Target, a DUF3291 domain-containing protein from Bacillaceae: MIVSITRLHLRGIHTLPTFTWMTVCSHFQIRKTKGLEHISYQKEGVLTYWTMSIWHSPEDMKAFRNHGAHFRAMKHSRQLADELQYIQFSTTTKTLSWDECKERLHQKYRSKVL

Starting antibody Fv: VH: EVQLQESGPSLVKPSQTLSLTCSVTGDSITYDNWSWIRKFPGNKLEYMGYIDYDGDTDYHPSLKSRISITRDTSKNQYYLQLNSVTTEDTATYYCARYLQYYWGQGTSVTVSS VL: DIVLTQSPATLSVTPGDSVSLSCRASQSVSRYFHWYQQKSHESPRLLIKYASTLESGIPSRFSGSGSGTDFTLSINSVETEDFGMYFCQQSRSFPRTFGGGTKLEIK

Here is the predicted structure of the unmutated complex.
């Protein structure tokens, strides 16, 4: 299985209405998508949003990311956020802690968060 | 399941380059982070650095001027290169998977004239 | 670098005793803290991840607690196979650092 972790930091409170609408649309798309094993979200403060998704295969994950409402949301995300970070990695379990997911992403972006 | 095996010389002369190979079986190195850790005489452990799934590296600051970690995804191997070694680099070297912390068997390296 | 200080350096016990090993961090590592065991002539293995999560295949007599700067590994009813070195590690800040180890030995 493949895990996808996304961390997004919004530019400011003014982006919240657009971000919320796009997130709702993307969520309805992902619930219909083949190969999704698990999805979880976490908020940090007002402006930081985490997404964890677990997929059967990399192909299933890429098909979701490159199509529909999520594809449109990705195009807008660069306008809404001043930080957009993502990682992927393999796992044998459907359940992962947010501690591990955040550690992995922060390790990846430590020198590149600027 | 996932297995890691270190290989390389057991004796290196001072000022030479130490080169080690980690061979990984049971999973692809493309989808995780892979590290090198060494254990000095006296049981002190040092985290040397890692290579991530994109091929990016990060190194212990004390080693940054002389360490290199690289990979060959077609062979499912990753490598340690430590330049300009001294007797203080004498240690057991382990390759390890980053977040599940699977460790290889370790390879003992002595730096001596 | 974050310094991890393990105590005691050596712990001599009889099988069946319950023990606690301490590790203190020079600054907060939150829950990004792990415990390893290394037996003679073996590689280290992970026991506890993220302060308190038992790794798969590790006996339930092992447990971890703590957050921030003070962490404890507990072994309930030590078995003969448990003797060896125990290391703590933090992963909150790069470089990752290890403690100096605690040797668990038979009395």
């Amino acid at each position: 299985m493949i895990v996808s972790i996304t961390r997004l930091h919004l530019r400011g409170i003014h982006t919240l209405p657009t971000f919320t609408w796009m997130t709702v649309c993307s969520h309805f798309q992902i619930r219909k998508t083949k190969g999704l094993e698990h999805i979880s979200y976490q908020k940090e403060g007002v402006l930081t949003y985490w997404t964890m998704s677990i997929w059967h295969s990399p192909e299933d994950m890429k098909a979701f990311r490159n199509h529909g409402a999520h594809f449109r949301a990705m195009k807008h995300s660069r306008q809404l956020a001043d930080e957009l970070q993502y990682i992927q990695f393999s796992t044998t379990t459907k359940t992962l802690s947010w501690d591990e997911c955040k550690e992995r992403l922060h390790q990846k972006y430590r020198s590149k968060v600027l | 399941e996932v297995q890691l095996q270190e290989s390389g010389p057991s004796l290196v002369k001072p000022s030479q380059t130490l080169s080690l190979t980690c061979s990984v079986t049971g999973d692809s190195i493309t989808y995780d982070n892979w590290s090198w850790i060494r254990k000095f005489p006296g049981n002190k452990l040092e985290y040397m650095g890692y290579i991530d799934y994109d091929g990016d590296t990060d190194y212990h600051p004390s080693l940054k001027s002389r360490i290199s970690i690289t990979r060959d995804t077609s062979k499912n191997q990753y490598y340690l290169q430590l330049n300009s070694v001294t007797t203080e680099d004498t240690a057991t070297y382990y390759c390890a998977r980053y977040l599940q912390y699977y460790w290889g068997q370790g390879t003992s390296v002595t730096v001596s004239s | 670098d974050i310094v991890l200080t393990q105590s005691p350096a050596t712990l001599s016990v009889t099988p069946g005793d319950s023990v606690s090993l301490s590790c203190r961090a020079s600054q907060s590592v939150s829950r990004y803290f792990h415990w390893y065991q290394q037996k003679s002539h073996e590689s280290p293995r992970l026991l506890i991840k993220y302060a308190s999560t038992l790794e798969s295949g590790i006996p339930s007599r092992f447990s971890g607690s703590g957050s921030g700067t003070d962490f404890t590994l507990s072994i309930n009813s030590v078995e003969t196979e448990d003797f060896g070195m125990y290391f703590c590690q933090q992963s909150r800040s790069f470089p990752r650092t290890f403690g100096g180890g605690t040797k668990l030995e038979i009395k």

The site centers on a target helix carrying acidic D99, E100 and E103, followed by R104, H106, Q107 and K108. A strand including Q88 to S90 and a loop including R110 flank it. Binder residues are prefixed H: (heavy) or L: (light) and numbered sequentially along each chain; target residues have no prefix.

All structures and binding effects here are computed, not measured in a laboratory. Each step mutates the template, the best design so far.

## Step 1: L:F94

What does L:F94->Y do in CDR-L3, where the phenylalanine grazes Q107?

Prediction: Affinity is essentially unchanged, and the template stays. Tyrosine also grazes Q107, its hydroxyl apparently adding nothing.

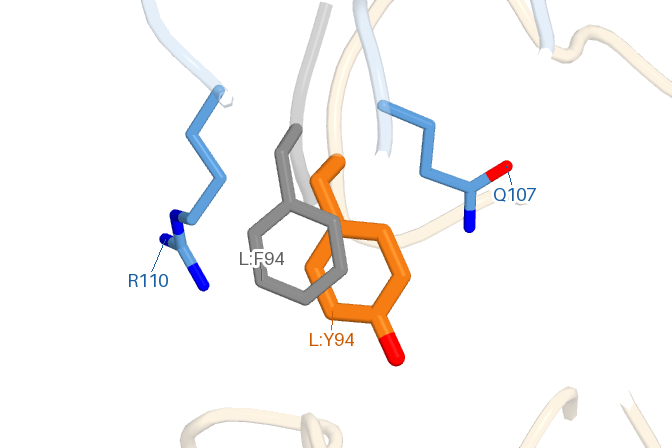
L:F94->Y near Q107 and R110, with the old side chain gray, the new one orange and target residues blue. The close-ups each come from a single predicted structure, whose polar contacts are dashed; the description keeps to bonds found in a majority of the models.

## Step 2: H:N33

H:N33 in CDR-H1 has no stable target contact. How does H:N33->D fare?

Prediction: Binding is weaker, so the mutation is dropped. The variant cannot be placed reliably, and the contacts leave the loss unexplained.

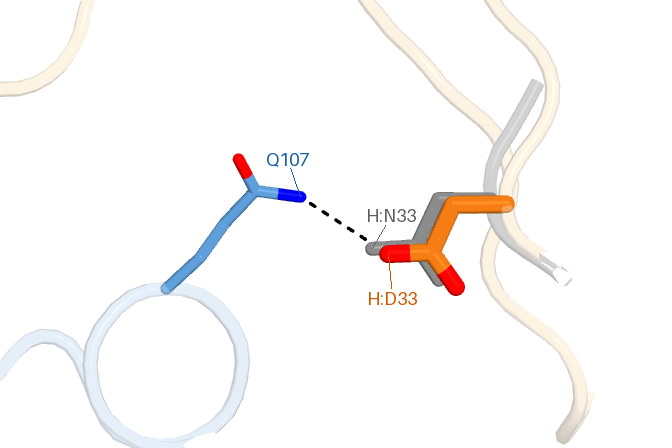
H:N33->D with Q107.

## Step 3: Both CDR3 loops

H:L99 brushes E103, L:F94 brushes Q107, and L:R96 forms a salt bridge with E103. What follows from H:L99->G, L:F94->L and L:R96->Q?

Prediction: Affinity decreases sharply, and all are discarded. No dependable pose emerges. Losing the positive charge beside E103 may contribute, but no mutation is isolated.

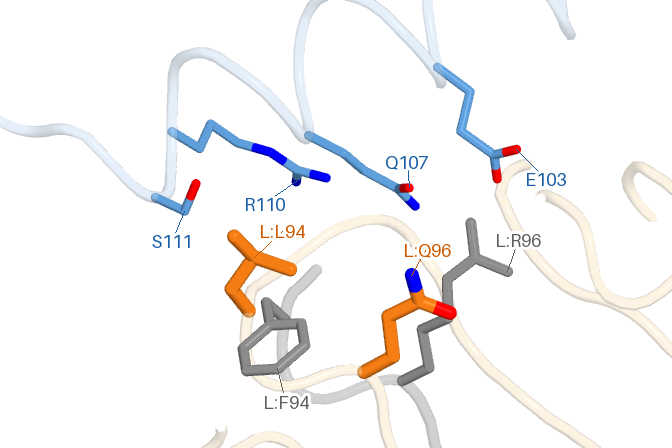
L:F94->L and L:R96->Q with E103, Q107, R110 and S111.

## Step 4: L:Y32

L:Y32 in CDR-L1 rests against D99 and E103. What is the effect of L:Y32->I?

Prediction: Binding is much weaker, and the tyrosine stays. The pose becomes uncertain; a short, branched side chain probably cannot cover the helix as the ring does.

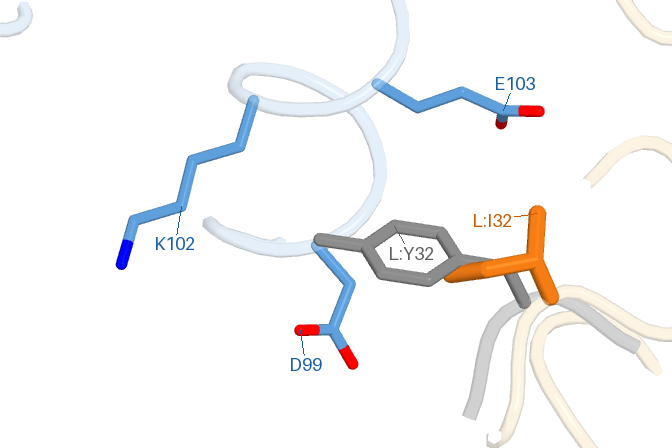
L:Y32->I with D99, K102 and E103.

## Step 5: H:D58

H:D58 in CDR-H2 only skims R110. What happens when H:D58->R reverses its charge?

Prediction: Affinity increases, and this becomes the template. The arginine packs against R110 despite their like charges. Its longer reach, and the ability of flat guanidinium groups to stack, may outweigh the repulsion.

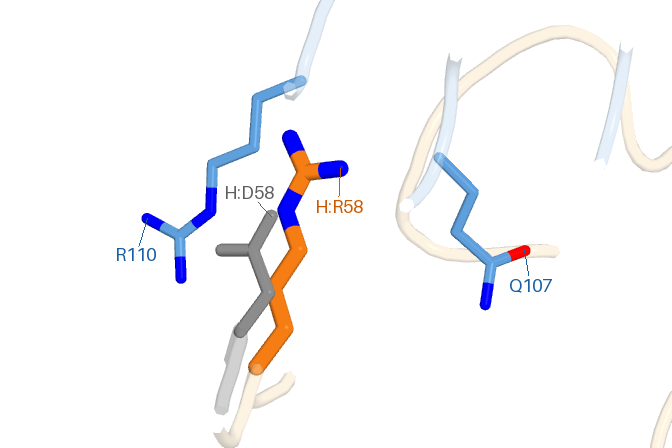
H:D58->R with Q107 and R110.

## Step 6: L:Y50

L:Y50 in CDR-L2 lies across D99, E100 and E103, hydrogen-bonding to E103. How does L:Y50->N compare?

Prediction: Binding weakens greatly, so the template stands. No reliable pose is found. Asparagine can donate hydrogen bonds but likely lacks the ring's reach and surface.

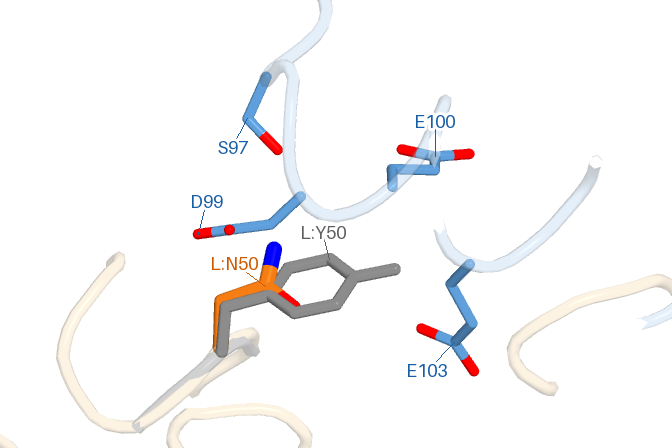
L:Y50->N, overlaid on the earlier pose, with S97, D99, E100 and E103.

## Step 7: H:Y98, L:S93 and L:R96

In the current template, H:Y98 in CDR-H3 packs against E103 and R104, hydrogen-bonding to E103 and the R104 backbone. L:S93 has no lasting contact, while L:R96 salt-bridges E103 and hydrogen-bonds to Q107. What do H:Y98->F, L:S93->Q and L:R96->K do together?

Prediction: Binding is stronger, and all three enter the template. H:F98 keeps the packing without the hydrogen bonds, L:Q93 makes no steady contact, and L:K96 just grazes E103 and Q107. Polar contacts are lost, so the contacts do not explain the gain.

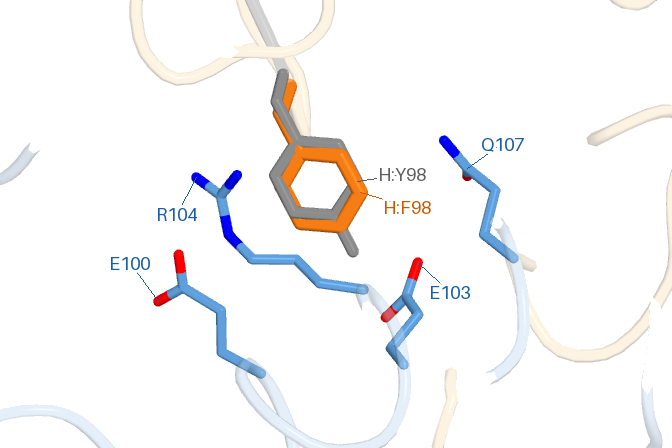
H:Y98->F with E100, E103, R104 and Q107.

## Step 8: Heavy-chain tyrosines

H:Y31 covers I2, P58 and Q88 to S90, with a backbone-to-backbone hydrogen bond to S90. H:Y50 packs against Q107 and bonds to its backbone; H:Y53 bonds to the Y86 backbone and leans on I87 and Q88. What comes of H:Y31->D, H:Y50->A and H:Y53->W?

Prediction: Affinity decreases, and the set is dropped. H:D31 merely brushes the strand, H:A50 loses contact, and H:W53 rests on K108 instead. The combined loss of packing and backbone bonds is a plausible cause.

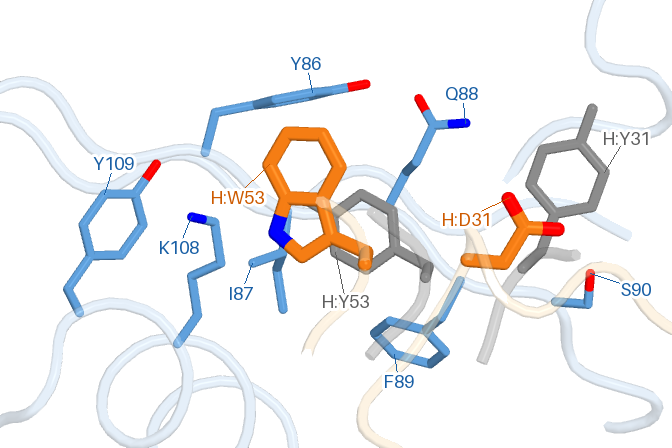
H:Y31->D and H:Y53->W with Y86 to S90, K108 and Y109.

## Step 9: L:Y32

L:Y32 now lies against E103 and V113. What does L:Y32->E bring?

Prediction: Binding is far weaker, and the template is retained. The pose is unresolved. As with isoleucine, losing the ring probably matters, and glutamate may also repel E103.

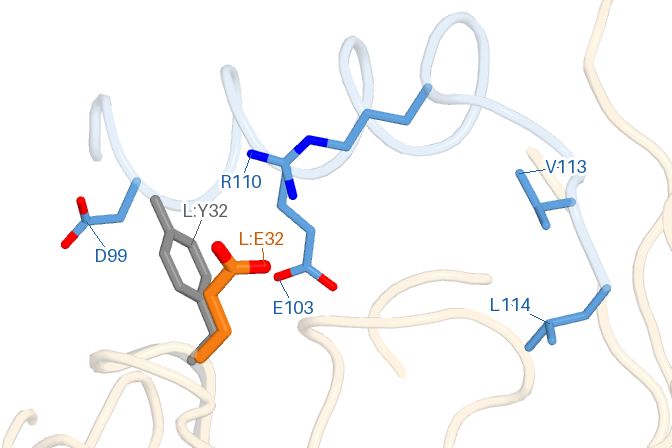
L:Y32->E with D99, E103, R110, V113 and L114.

## Step 10: H:D56, L:Y50 and L:K96

H:D56 salt-bridges K108, L:Y50 covers D99 and E100 while bonding to E103, and L:K96 lightly touches E103 and Q107. How do H:D56->V, L:Y50->F and L:K96->G fare?

Prediction: Affinity falls steeply, and none is kept. The binder has no trustworthy placement. Each mutation removes a charge or hydroxyl suited to the helix, so their shares cannot be separated.

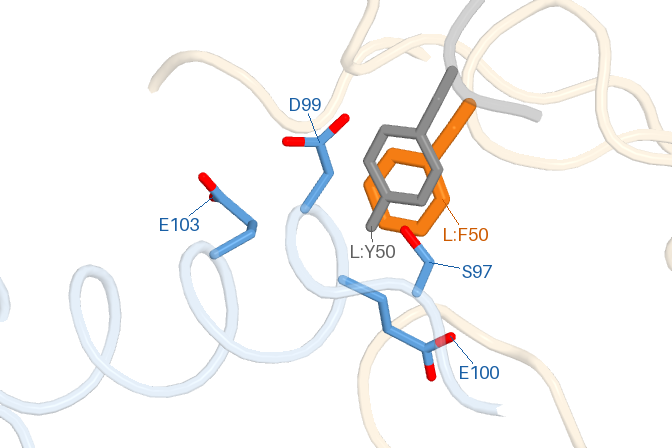
L:Y50->F with S97, D99, E100 and E103.

## Step 11: H:Y31, H:R58 and H:F98

H:Y31 covers the strand, I2 and P58; H:R58 meets R110; H:F98 lies against E103 and R104. What results from H:Y31->R, H:R58->N and H:F98->Y?

Prediction: Binding is weaker, leaving the template unchanged. H:R31 packs only against I2 and S90, keeping the backbone bond. H:N58 still meets R110, and H:Y98 bonds to E103 and packs against R104 and Q107. L:Y50 gains packing with E103, while H:Y50 loses it with Q107. Undoing parts of steps 5 and 7 may be the cost.

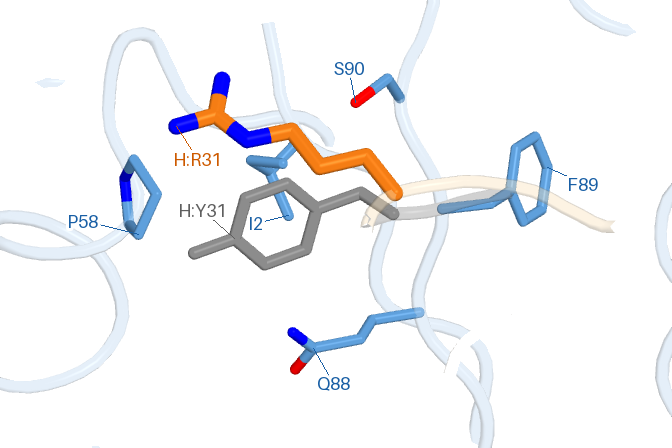
H:Y31->R with I2, P58 and Q88 to S90.

## Step 12: H:R97, H:F98 and L:Y50

H:R97 hydrogen-bonds to S90, H:F98 contacts E103 and R104, and L:Y50 spans the acidic patch. What do H:R97->S, H:F98->Q and L:Y50->P do?

Prediction: Affinity decreases greatly, and all are discarded. The binder adopts a different pose, with H:S97 and L:P50 out of steady contact and H:Q98 grazing Q107. Removing both rings from the helix plausibly dislodges it.

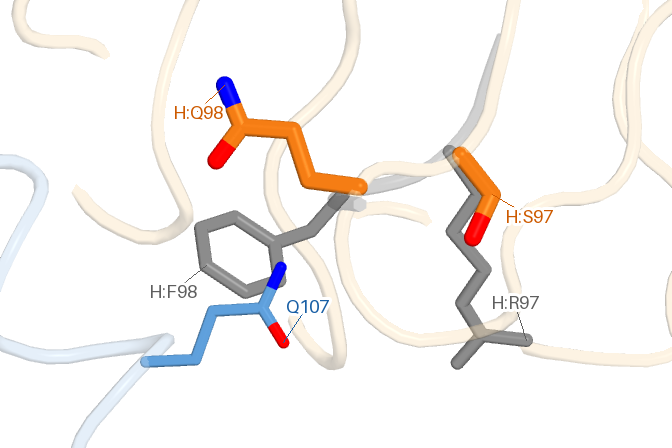
H:F98->Q and H:R97->S with Q107, the old binder overlaid on the new pose.

## Step 13: H:D32, H:Y53 and L:R31

H:D32 salt-bridges R104, L:R31 salt-bridges D99, and H:Y53 contacts the strand from Y86 to Q88. What follows from H:D32->I, H:Y53->K and L:R31->F?

Prediction: Binding is much weaker, so the template stays. No convincing pose appears. Both charge pairs become impossible, and the lysine may repel K108, though no single cause is established.

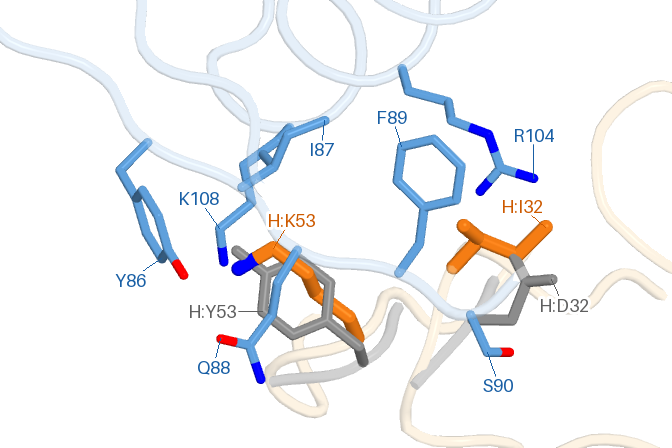
H:Y53->K and H:D32->I, overlaid on the earlier pose, with Y86 to S90, R104 and K108.

## Step 14: H:Y31, H:Q100 and L:S52

H:Y31 covers the strand, I2 and P58, whereas H:Q100 in CDR-H3 and L:S52 in CDR-L2 make no stable contact. How do H:Y31->R, H:Q100->L and L:S52->T fare?

Prediction: Affinity increases, and all three join the template. The pose shifts: H:R31 rests on T92, while H:L100 and L:T52 remain without steady contacts. H:Y53 trades I87 for F89 and bonds to the Q88 backbone, and H:R58 bonds to the Q107 backbone. The H:D52 salt bridge to K108 and H:Y50 packing against Q107 disappear. The new fit may explain the gain, but H:Y31->R also appears in the weaker step 11 and cannot be credited alone.

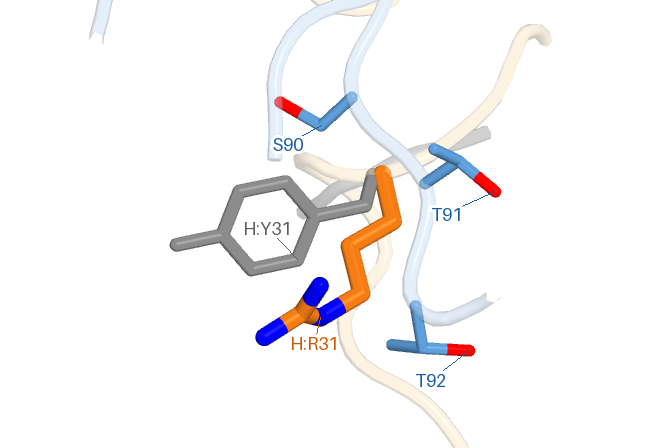
H:Y31->R with S90, T91 and T92, the old binder overlaid on the new pose.

## Step 15: H:R58, L:Q93 and L:K96

H:R58 now bonds to the Q107 and K108 backbone, L:Q93 rests on R110, and L:K96 salt-bridges E103 and packs against Q107. What happens with H:R58->D, L:Q93->S and L:K96->R?

Prediction: Binding is far weaker, and the template stands. In a shifted pose, H:D58 loses contact, L:S93 grazes K112, and L:R96 engages E103 and Q107. H:D52 and H:D54 salt-bridge K108 and H:Y50 packs against Q107 again, but H:R31 leaves T92 and H:Y53 leaves Q88. Aspartate cannot donate arginine's hydrogen bonds to the backbone, which may be part of the loss.

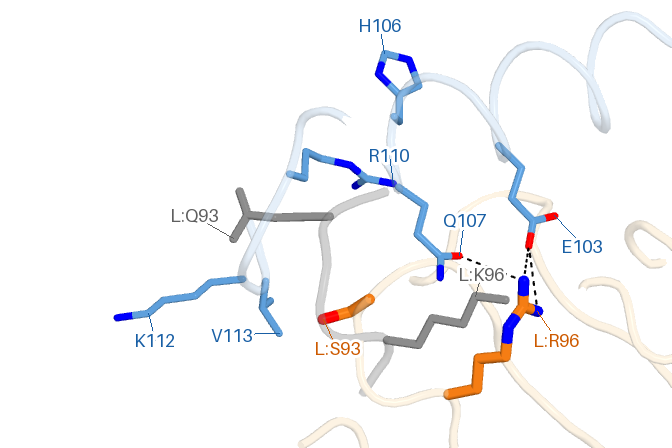
L:K96->R and L:Q93->S with E103, H106, Q107, R110, K112 and V113.

## What the target wants

The best design comes from step 14: VH: EVQLQESGPSLVKPSQTLSLTCSVTGDSITRDNWSWIRKFPGNKLEYMGYIDYDGDTRYHPSLKSRISITRDTSKNQYYLQLNSVTTEDTATYYCARFLLYYWGQGTSVTVSS VL: DIVLTQSPATLSVTPGDSVSLSCRASQSVSRYFHWYQQKSHESPRLLIKYATTLESGIPSRFSGSGSGTDFTLSINSVETEDFGMYFCQQSRQFPKTFGGGTKLEIK

It carries H:Y31->R, H:D58->R, H:Y98->F, H:Q100->L, L:S52->T, L:S93->Q and L:R96->K. Its predicted binding is far stronger than the starting design's, with moderate confidence in the interface.

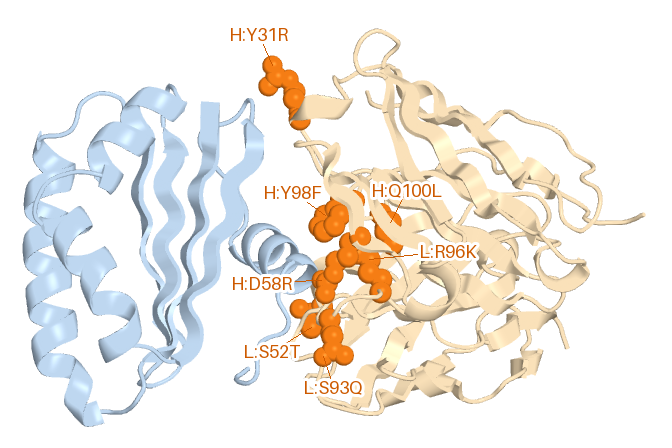
The final complex, target pale blue and binder pale orange, with side chains that differ from the start as orange spheres.

The predictions favor tyrosines at L:32 and L:50 against the helix and arginine at H:58 near its end; single mutations support each. Evidence from combined mutations and contacts also favors positive side chains at L:31 and L:96 facing D99 and E103, aspartate at H:32 facing R104, an aromatic ring at H:98, and tyrosines at H:50 and H:53 bonding to the target backbone.

They disfavor removing the light-chain tyrosine rings, placing an acid at L:32 or H:33, and stripping several polar partners from the helix at once. Extra salt bridges to K108 do not by themselves ensure stronger predicted binding.